# Reading a minibinder interface, one side chain at a time

A lone tyrosine, set in a helix, stands out in the site we are looking at today. It shares that site with arginines, glutamates, phenylalanines and a loop rich in small residues. Together they form one surface of our target, a bacterial protein annotated as a putative restriction endonuclease domain-containing protein.

Here is the target: MAEPARKLTFTFAEYLAREQASEAKHEHVNGEIFAMAGGTPEHGLMAVNVASVLRSQLLERRCRVYNSDVRVRIPATGLATYPDVSVVCGGLERDPQDENSILNPVVLVEVLSPNTEAYDRGDKFAHYQAVPSLREYVLVSYQRRRVEVLRRNDDGTWTLHDVRESGVAELSSIGCRLPLDEVYRGVFQECSPAGEA

And here is our starting design, a minibinder of 89 residues: GKKLSAIATLGEDGRRVYQLLDEDGNILDYSLFPDRTPKTDTDTTIVYNFEAIDPDVKDIFYVRIEYDKATEKATVLAIADSPQDILNQ

A model of the two together, with the target as the first chain:
Amino acid sequence: MAEPARKLTFTFAEYLAREQASEAKHEHVNGEIFAMAGGTPEHGLMAVNVASVLRSQLLERRCRVYNSDVRVRIPATGLATYPDVSVVCGGLERDPQDENSILNPVVLVEVLSPNTEAYDRGDKFAHYQAVPSLREYVLVSYQRRRVEVLRRNDDGTWTLHDVRESGVAELSSIGCRLPLDEVYRGVFQECSPAGEA
Amino acid sequence: GKKLSAIATLGEDGRRVYQLLDEDGNILDYSLFPDRTPKTDTDTTIVYNFEAIDPDVKDIFYVRIEYDKATEKATVLAIADSPQDILNQ
């Protein structure tokens, strides 16, 4: 049996052509294409809650809040992906090869899931560190009321701000507050009448 | 129902490339895109969920494929029509 030839890597242009024709979203990572797992309704609700809270505070500012349909490209590390929420302030910078990919978010938000958590905390954060404009990376927990804000310092190091329960996550780069009560509104099923607290 | 099997071959960098076969052993023209993280990765086996796409008709479905590292054989463990169904199996 002859060994079939099979394409394993794709240029960014090849990825874009396939992505434009696709009903599903994919990541492109240094030539490799990966499926993106679908989210639960709770994942989607948390993402909408975050986007809504941020947008309401940015209405009078030169900032735009984007959902998971907007592609972010990081040419320096070869990533193209769809963060759950992206915030751009000032002028929007688009990829030279694709006007539908943005380059300059100041805040990125990922709502964690069991299938993505290790990547979002590890290699994906490493990619995001190469985004010159990025000041804050926000991780929203799915298991419990917890929001982590990784804030870039002027010297290029990052400080973790871990917010729990009914706390408020500060997004100082954009002057926004992200109350956990709003992030998680409607997310955890109402307790049974027997008083599960 | 749909009966599928799989093969795995070595790619450019020694990574395994998976292909689906029909009941007659013909290679089906589906592109298989793995999830970023394997469902299982042990000394003897690796299991991935894949998105399978037929580019001509834009048919999309999901398959779980186990690869036995000793025998170098791939086995289709599950097929689903949605990403949620394959994750829950």

All the structures and effects on binding we discuss are computed, with none measured in the laboratory. At the outset, the binder has no reliably predicted position on the target. We build each mutant on the working design, meaning the best one so far, and compare it with that design.

## 1. E12->V

We begin with E12->V, in a binder loop, and predicted binding stays about the same. The substitution trades a negative charge for a small hydrophobic group, but the valine finds no consistent partner on the target. The starting sequence remains our working design.

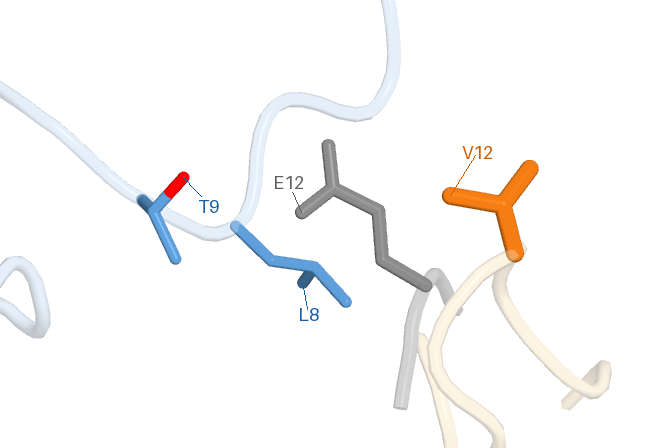
E12->V is shown with the old side chain in gray, the new one in orange, and target residues L8 and T9 in blue. In every panel, a dashed line is a polar contact in that particular model; a bond that most other predictions lack is treated as absent in the text.

## 2. P83->N

P83->N, in the binder's first helix, is computed to be neutral. Asparagine brings a polar amide in place of proline's rigid ring, yet it only grazes target M36, A37 and G38. That is probably too little contact to matter, and we keep proline.

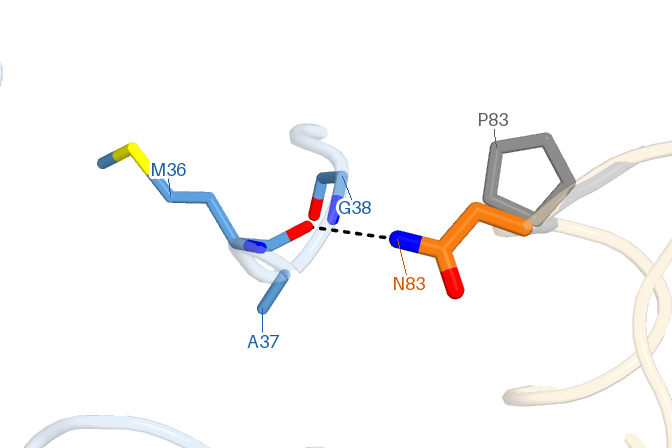
Here is P83->N beside target M36, A37 and G38.

## 3. R15->Q

On the binder's second strand, R15->Q leaves the modelled interface about as good as before. The glutamine hydrogen-bonds to target E32, as an amide readily can with a carboxylate. Since the starting pose is uncertain, we cannot say what is given up with the arginine. R15 stays.

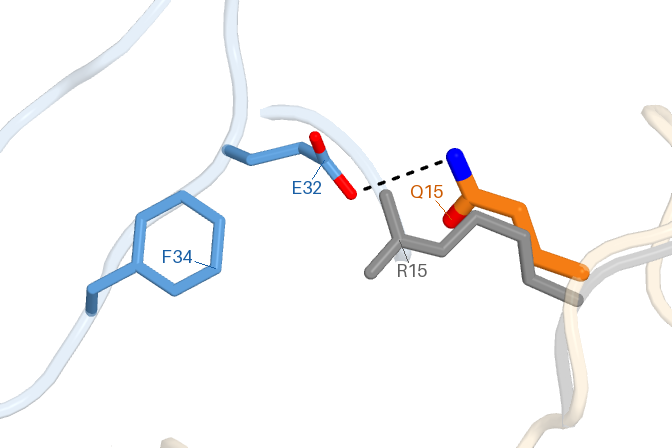
R15->Q appears with target E32 and F34.

## 4. F33->W

F33->W, on the binder's third strand, is predicted to destabilize the complex. Tryptophan keeps the position aromatic while adding bulk, which may be hard to accommodate. But neither version settles into a trustworthy pose, so contacts cannot explain the result. We retain phenylalanine.

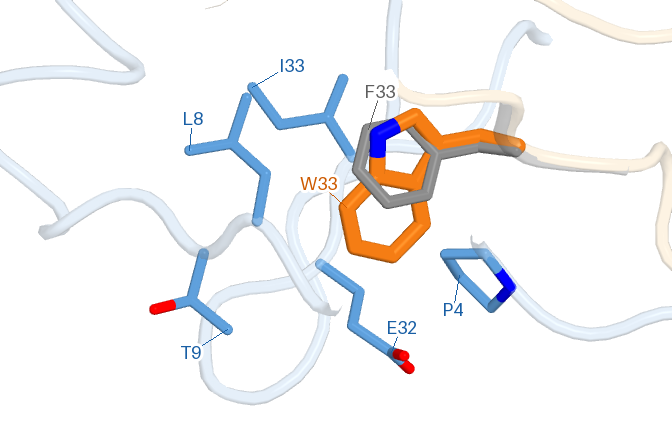
F33->W is drawn with target P4, L8, T9, E32 and I33, with the old binder laid onto the new pose.

## 5. R36->W

In the loop after that strand, R36->W is computed to be unfavorable. A flexible, positively charged side chain gives way to a broad, neutral ring system. The binder's placement is uncertain both before and after, leaving the cause open, and we stay with arginine.

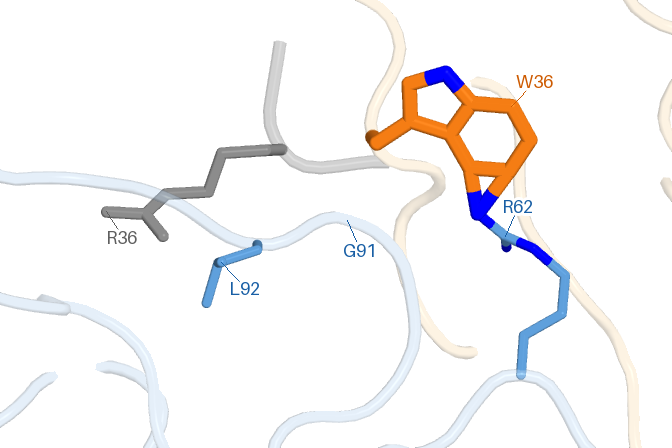
With the old binder superimposed on the new pose, R36->W is shown alongside target R62, G91 and L92.

## 6. F33->Q

Back on the third strand, F33->Q is expected to hurt binding. Again we have no dependable pose to inspect. With both a larger aromatic and a polar amide faring worse, we might infer that this binder position prefers phenylalanine's combination of size and hydrophobicity. F33 remains.

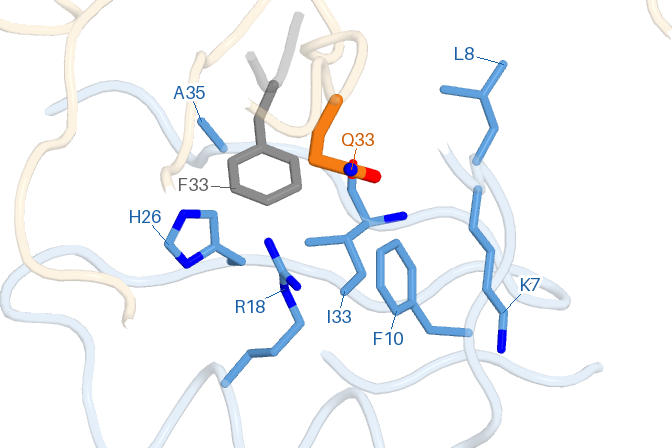
F33->Q is seen with target K7, L8, F10, R18, H26, I33 and A35.

## 7. S31->D

S31->D, on the same strand, is predicted to stabilize the complex. With serine, the binder has no well-defined placement. With aspartate, it forms salt bridges to target R6, in a loop, and R18, in a helix.

A carboxylate suits these positively charged side chains, and linking separate parts of the target plausibly helps locate the binder. This mutant becomes our working design.

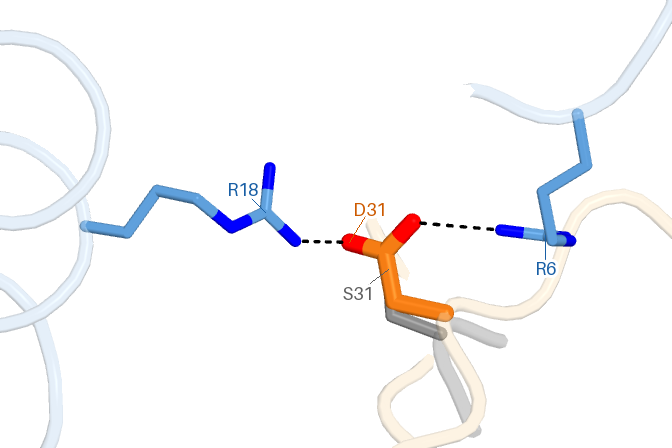
This view shows S31->D with target R6 and R18.

## 8. D31->L

At the same position, D31->L makes little difference to predicted binding. The salt bridges disappear, and leucine instead rests against target R18.

Remember that arginine offers a hydrocarbon stem and a flat face as well as a charge. Nonpolar contact may therefore compensate for the lost ion pairing, and what serine lacks could simply be reach. We continue with aspartate.

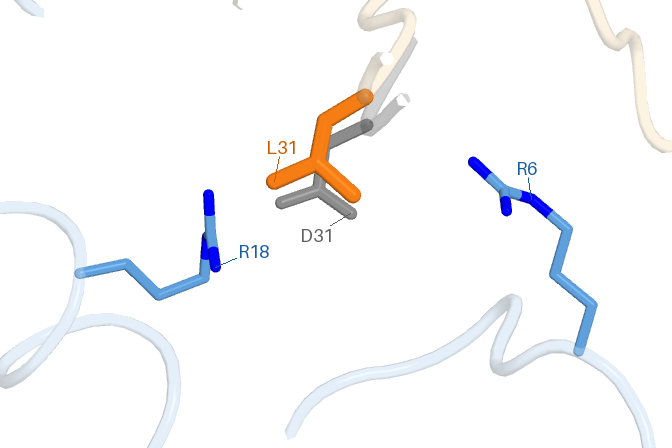
D31->L is pictured next to target R6 and R18.

## 9. D35->L

With D35->L, in the loop following the binder's third strand, the modelled interface improves greatly. Aspartate only brushes target F34 and A35, whereas leucine nestles against A35 and A37. Contacts also appear in the binder's helix: P83 meets target A37, and Q84 hydrogen-bonds to the backbone of target G38.

Why might the effect be so large? Alanine methyl groups offer a carboxylate nothing in return for shedding its water, but they are natural partners for leucine. A better match here may also let the helix settle against the target. The working design now carries S31->D + D35->L.

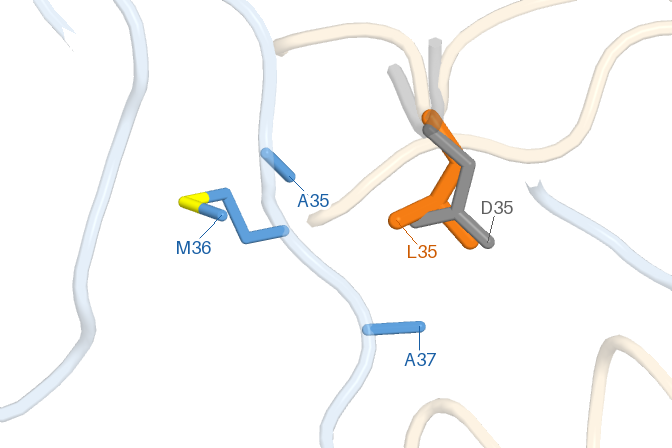
Target A35, M36 and A37 accompany D35->L in this close-up.

## 10. R36->N

Next door, R36->N is expected neither to help nor to hurt. In the working design, binder R36 forms a salt bridge with target E27, lies against F34 and Y119, and hydrogen-bonds to Y119, the tyrosine we opened with.

The shorter asparagine hydrogen-bonds to the backbone of target A37, while its own backbone pairs with that of A35. Binder T37 also gains contact with target N115. One set of interactions seems to offset the other, and we keep arginine.

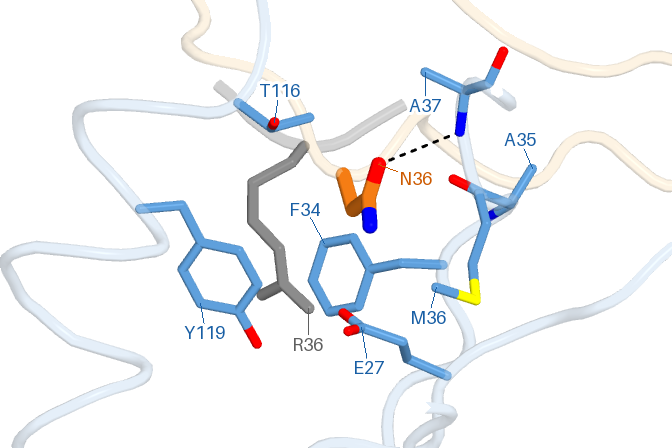
R36->N is displayed with target E27, F34, A35, M36, A37, T116 and Y119.

## 11. L35->H

L35->H, in the same binder loop, is predicted to diminish binding. Histidine still contacts target A35 and A37, so look at what happens elsewhere. Binder R36 loses its salt bridge to target E27, P83 parts from target A37, and Q84 loses its hydrogen bond to the target G38 backbone.

Those helix contacts are missing with both aspartate and histidine, suggesting that a nonpolar side chain here seats the surrounding interface better than a polar one. Leucine stays.

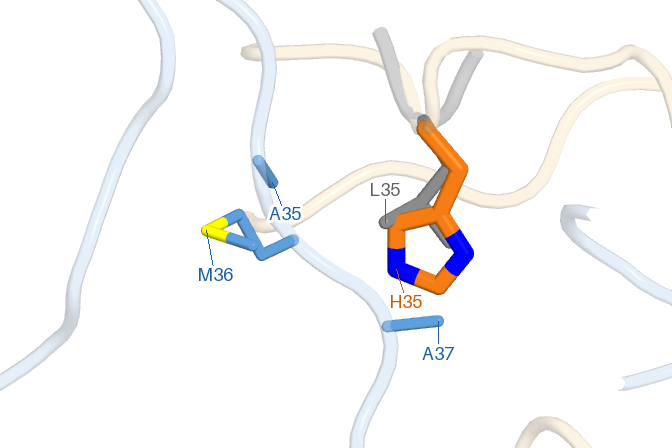
Here we see L35->H with target A35, M36 and A37.

## 12. P34->L

At the end of the binder's third strand, P34->L leaves the predicted stability of the complex essentially unchanged. Either residue leans on target F34 and makes a main-chain hydrogen bond with the backbone of A35. Both side chains supply nonpolar surface, which may be all the aromatic ring needs. We carry on with proline.

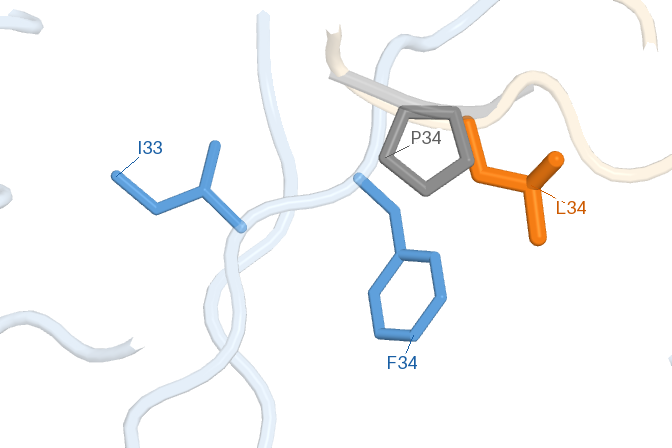
P34->L is shown beside target I33 and F34.

## 13. D54->T

D54->T, in another binder loop, is predicted to boost binding. Aspartate has no persistent target contact, and threonine only skims target R18, so direct contact explains little.

The gains lie elsewhere: binder V57 now sits against R18, and binder T37 against target N115. Perhaps a neutral, branched residue changes how the loop lies, although that is only an inference. We adopt the substitution, making the working design S31->D + D35->L + D54->T.

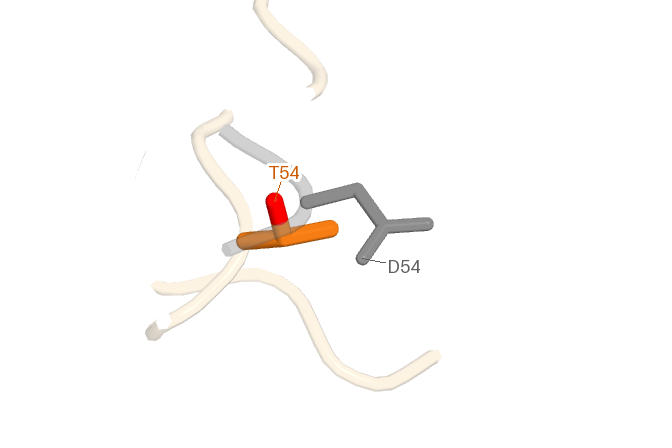
D54->T appears alone, with no target residue near enough to draw.

## 14. P83->Y

Returning to the binder's helix, P83->Y is computed to have no appreciable effect. Proline contacts target A37, while the larger tyrosine spreads across A35, M36 and A37. However, binder Q84 loses its hydrogen bond to the backbone of target G38. The added packing and the lost bond may cancel, and proline keeps its place.

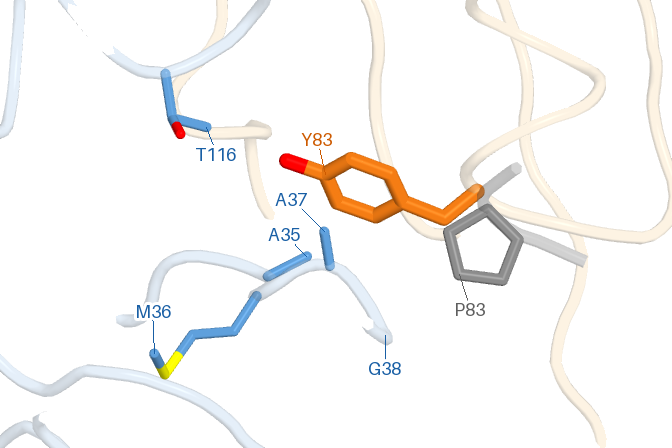
P83->Y is drawn with target A35, M36, A37, G38 and T116.

## 15. V17->W

With V17->W, on the binder's second strand, the modelled interface neither improves nor deteriorates. Valine touches target L8, and tryptophan reaches both L8 and R6. Meanwhile, binder Q19 gives up its own contact with R6. The big ring appears to take over a neighbor's job with no net benefit, so valine stays.

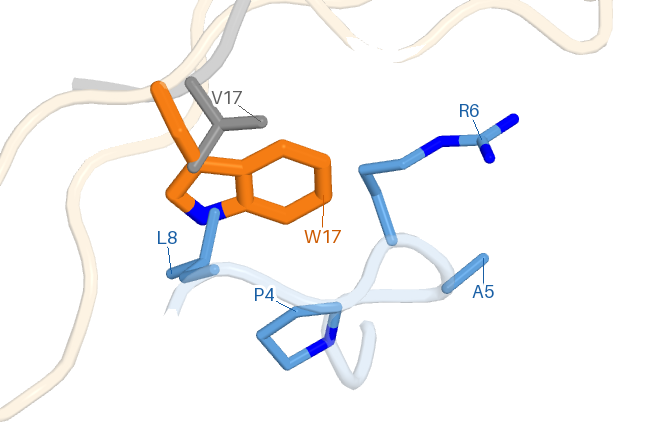
This close-up places V17->W with target P4, A5, R6 and L8.

## 16. D31->Y

D31->Y, on the third strand, is predicted to bind about as well as the working design. Salt bridges to target R6 and R18 give way to tyrosine packing against R6, F10 and R18. Binder I27 gains contact with target E3, while binder V57 loses contact with R18.

Aromatic rings are good companions for arginine, so this looks like another even exchange. Aspartate, leucine and tyrosine all reach R18, which may be the common requirement. We retain aspartate.

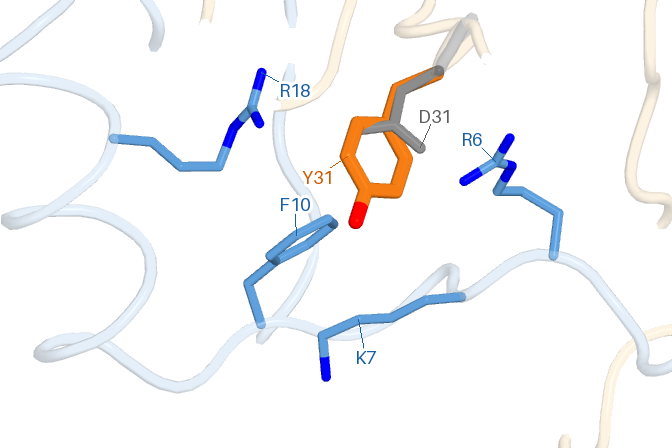
D31->Y is pictured with target R6, K7, F10 and R18.

## The resulting design

The best design overall carries S31->D + D35->L + D54->T. It is computed to be far more favorable than the start, and its interface is predicted with confidence.

Here is its sequence: GKKLSAIATLGEDGRRVYQLLDEDGNILDYDLFPLRTPKTDTDTTIVYNFEAITPDVKDIFYVRIEYDKATEKATVLAIADSPQDILNQ

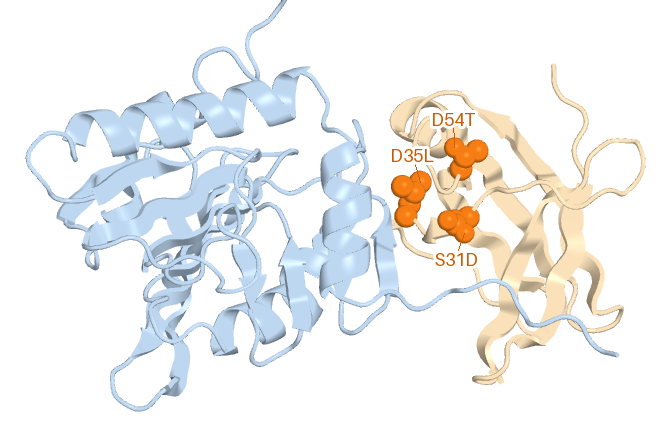
The whole complex shows the target in pale blue and the binder in pale orange, with the side chains from S31->D + D35->L + D54->T as orange spheres.

## What does this target want from a binder?

The predictions favor an interface built around the binder's third strand and the loop after it. The strongest preference is at binder position 35, for a nonpolar side chain such as leucine against target A35. Position 31 favors a residue that reaches target R18: aspartate pairs with both R6 and R18, while leucine and tyrosine do comparably through packing.

Between them, binder F33 lies against target F10, R18 and I33, and position 34 accepts proline or leucine against target F34, with a backbone hydrogen bond to A35. Position 36 is served by a polar hydrogen-bonding residue, either arginine reaching target E27 and Y119 or asparagine engaging the backbone.

Around this center, binder R15 and D29 form salt bridges with target E32 and R6, respectively, V17 covers target L8, and E51 hydrogen-bonds to target H26. Binder V57 rests on target R18, A21 and S22, with threonine favored over aspartate at nearby position 54. Binder P83 and Q84 meet target A37 and G38, while T37, P38 and L87 gather at target N115.

The predictions argue against aspartate or histidine at binder position 35 and serine at 31. They also disfavor tryptophan or glutamine at 33 and tryptophan at 36, although those comparisons rest on uncertain poses. Larger rings at 17 and 83 bring no predicted gain, and each costs a neighbor its contact. What the predictions favor is a side chain that suits its own patch of the target while letting its neighbors keep theirs.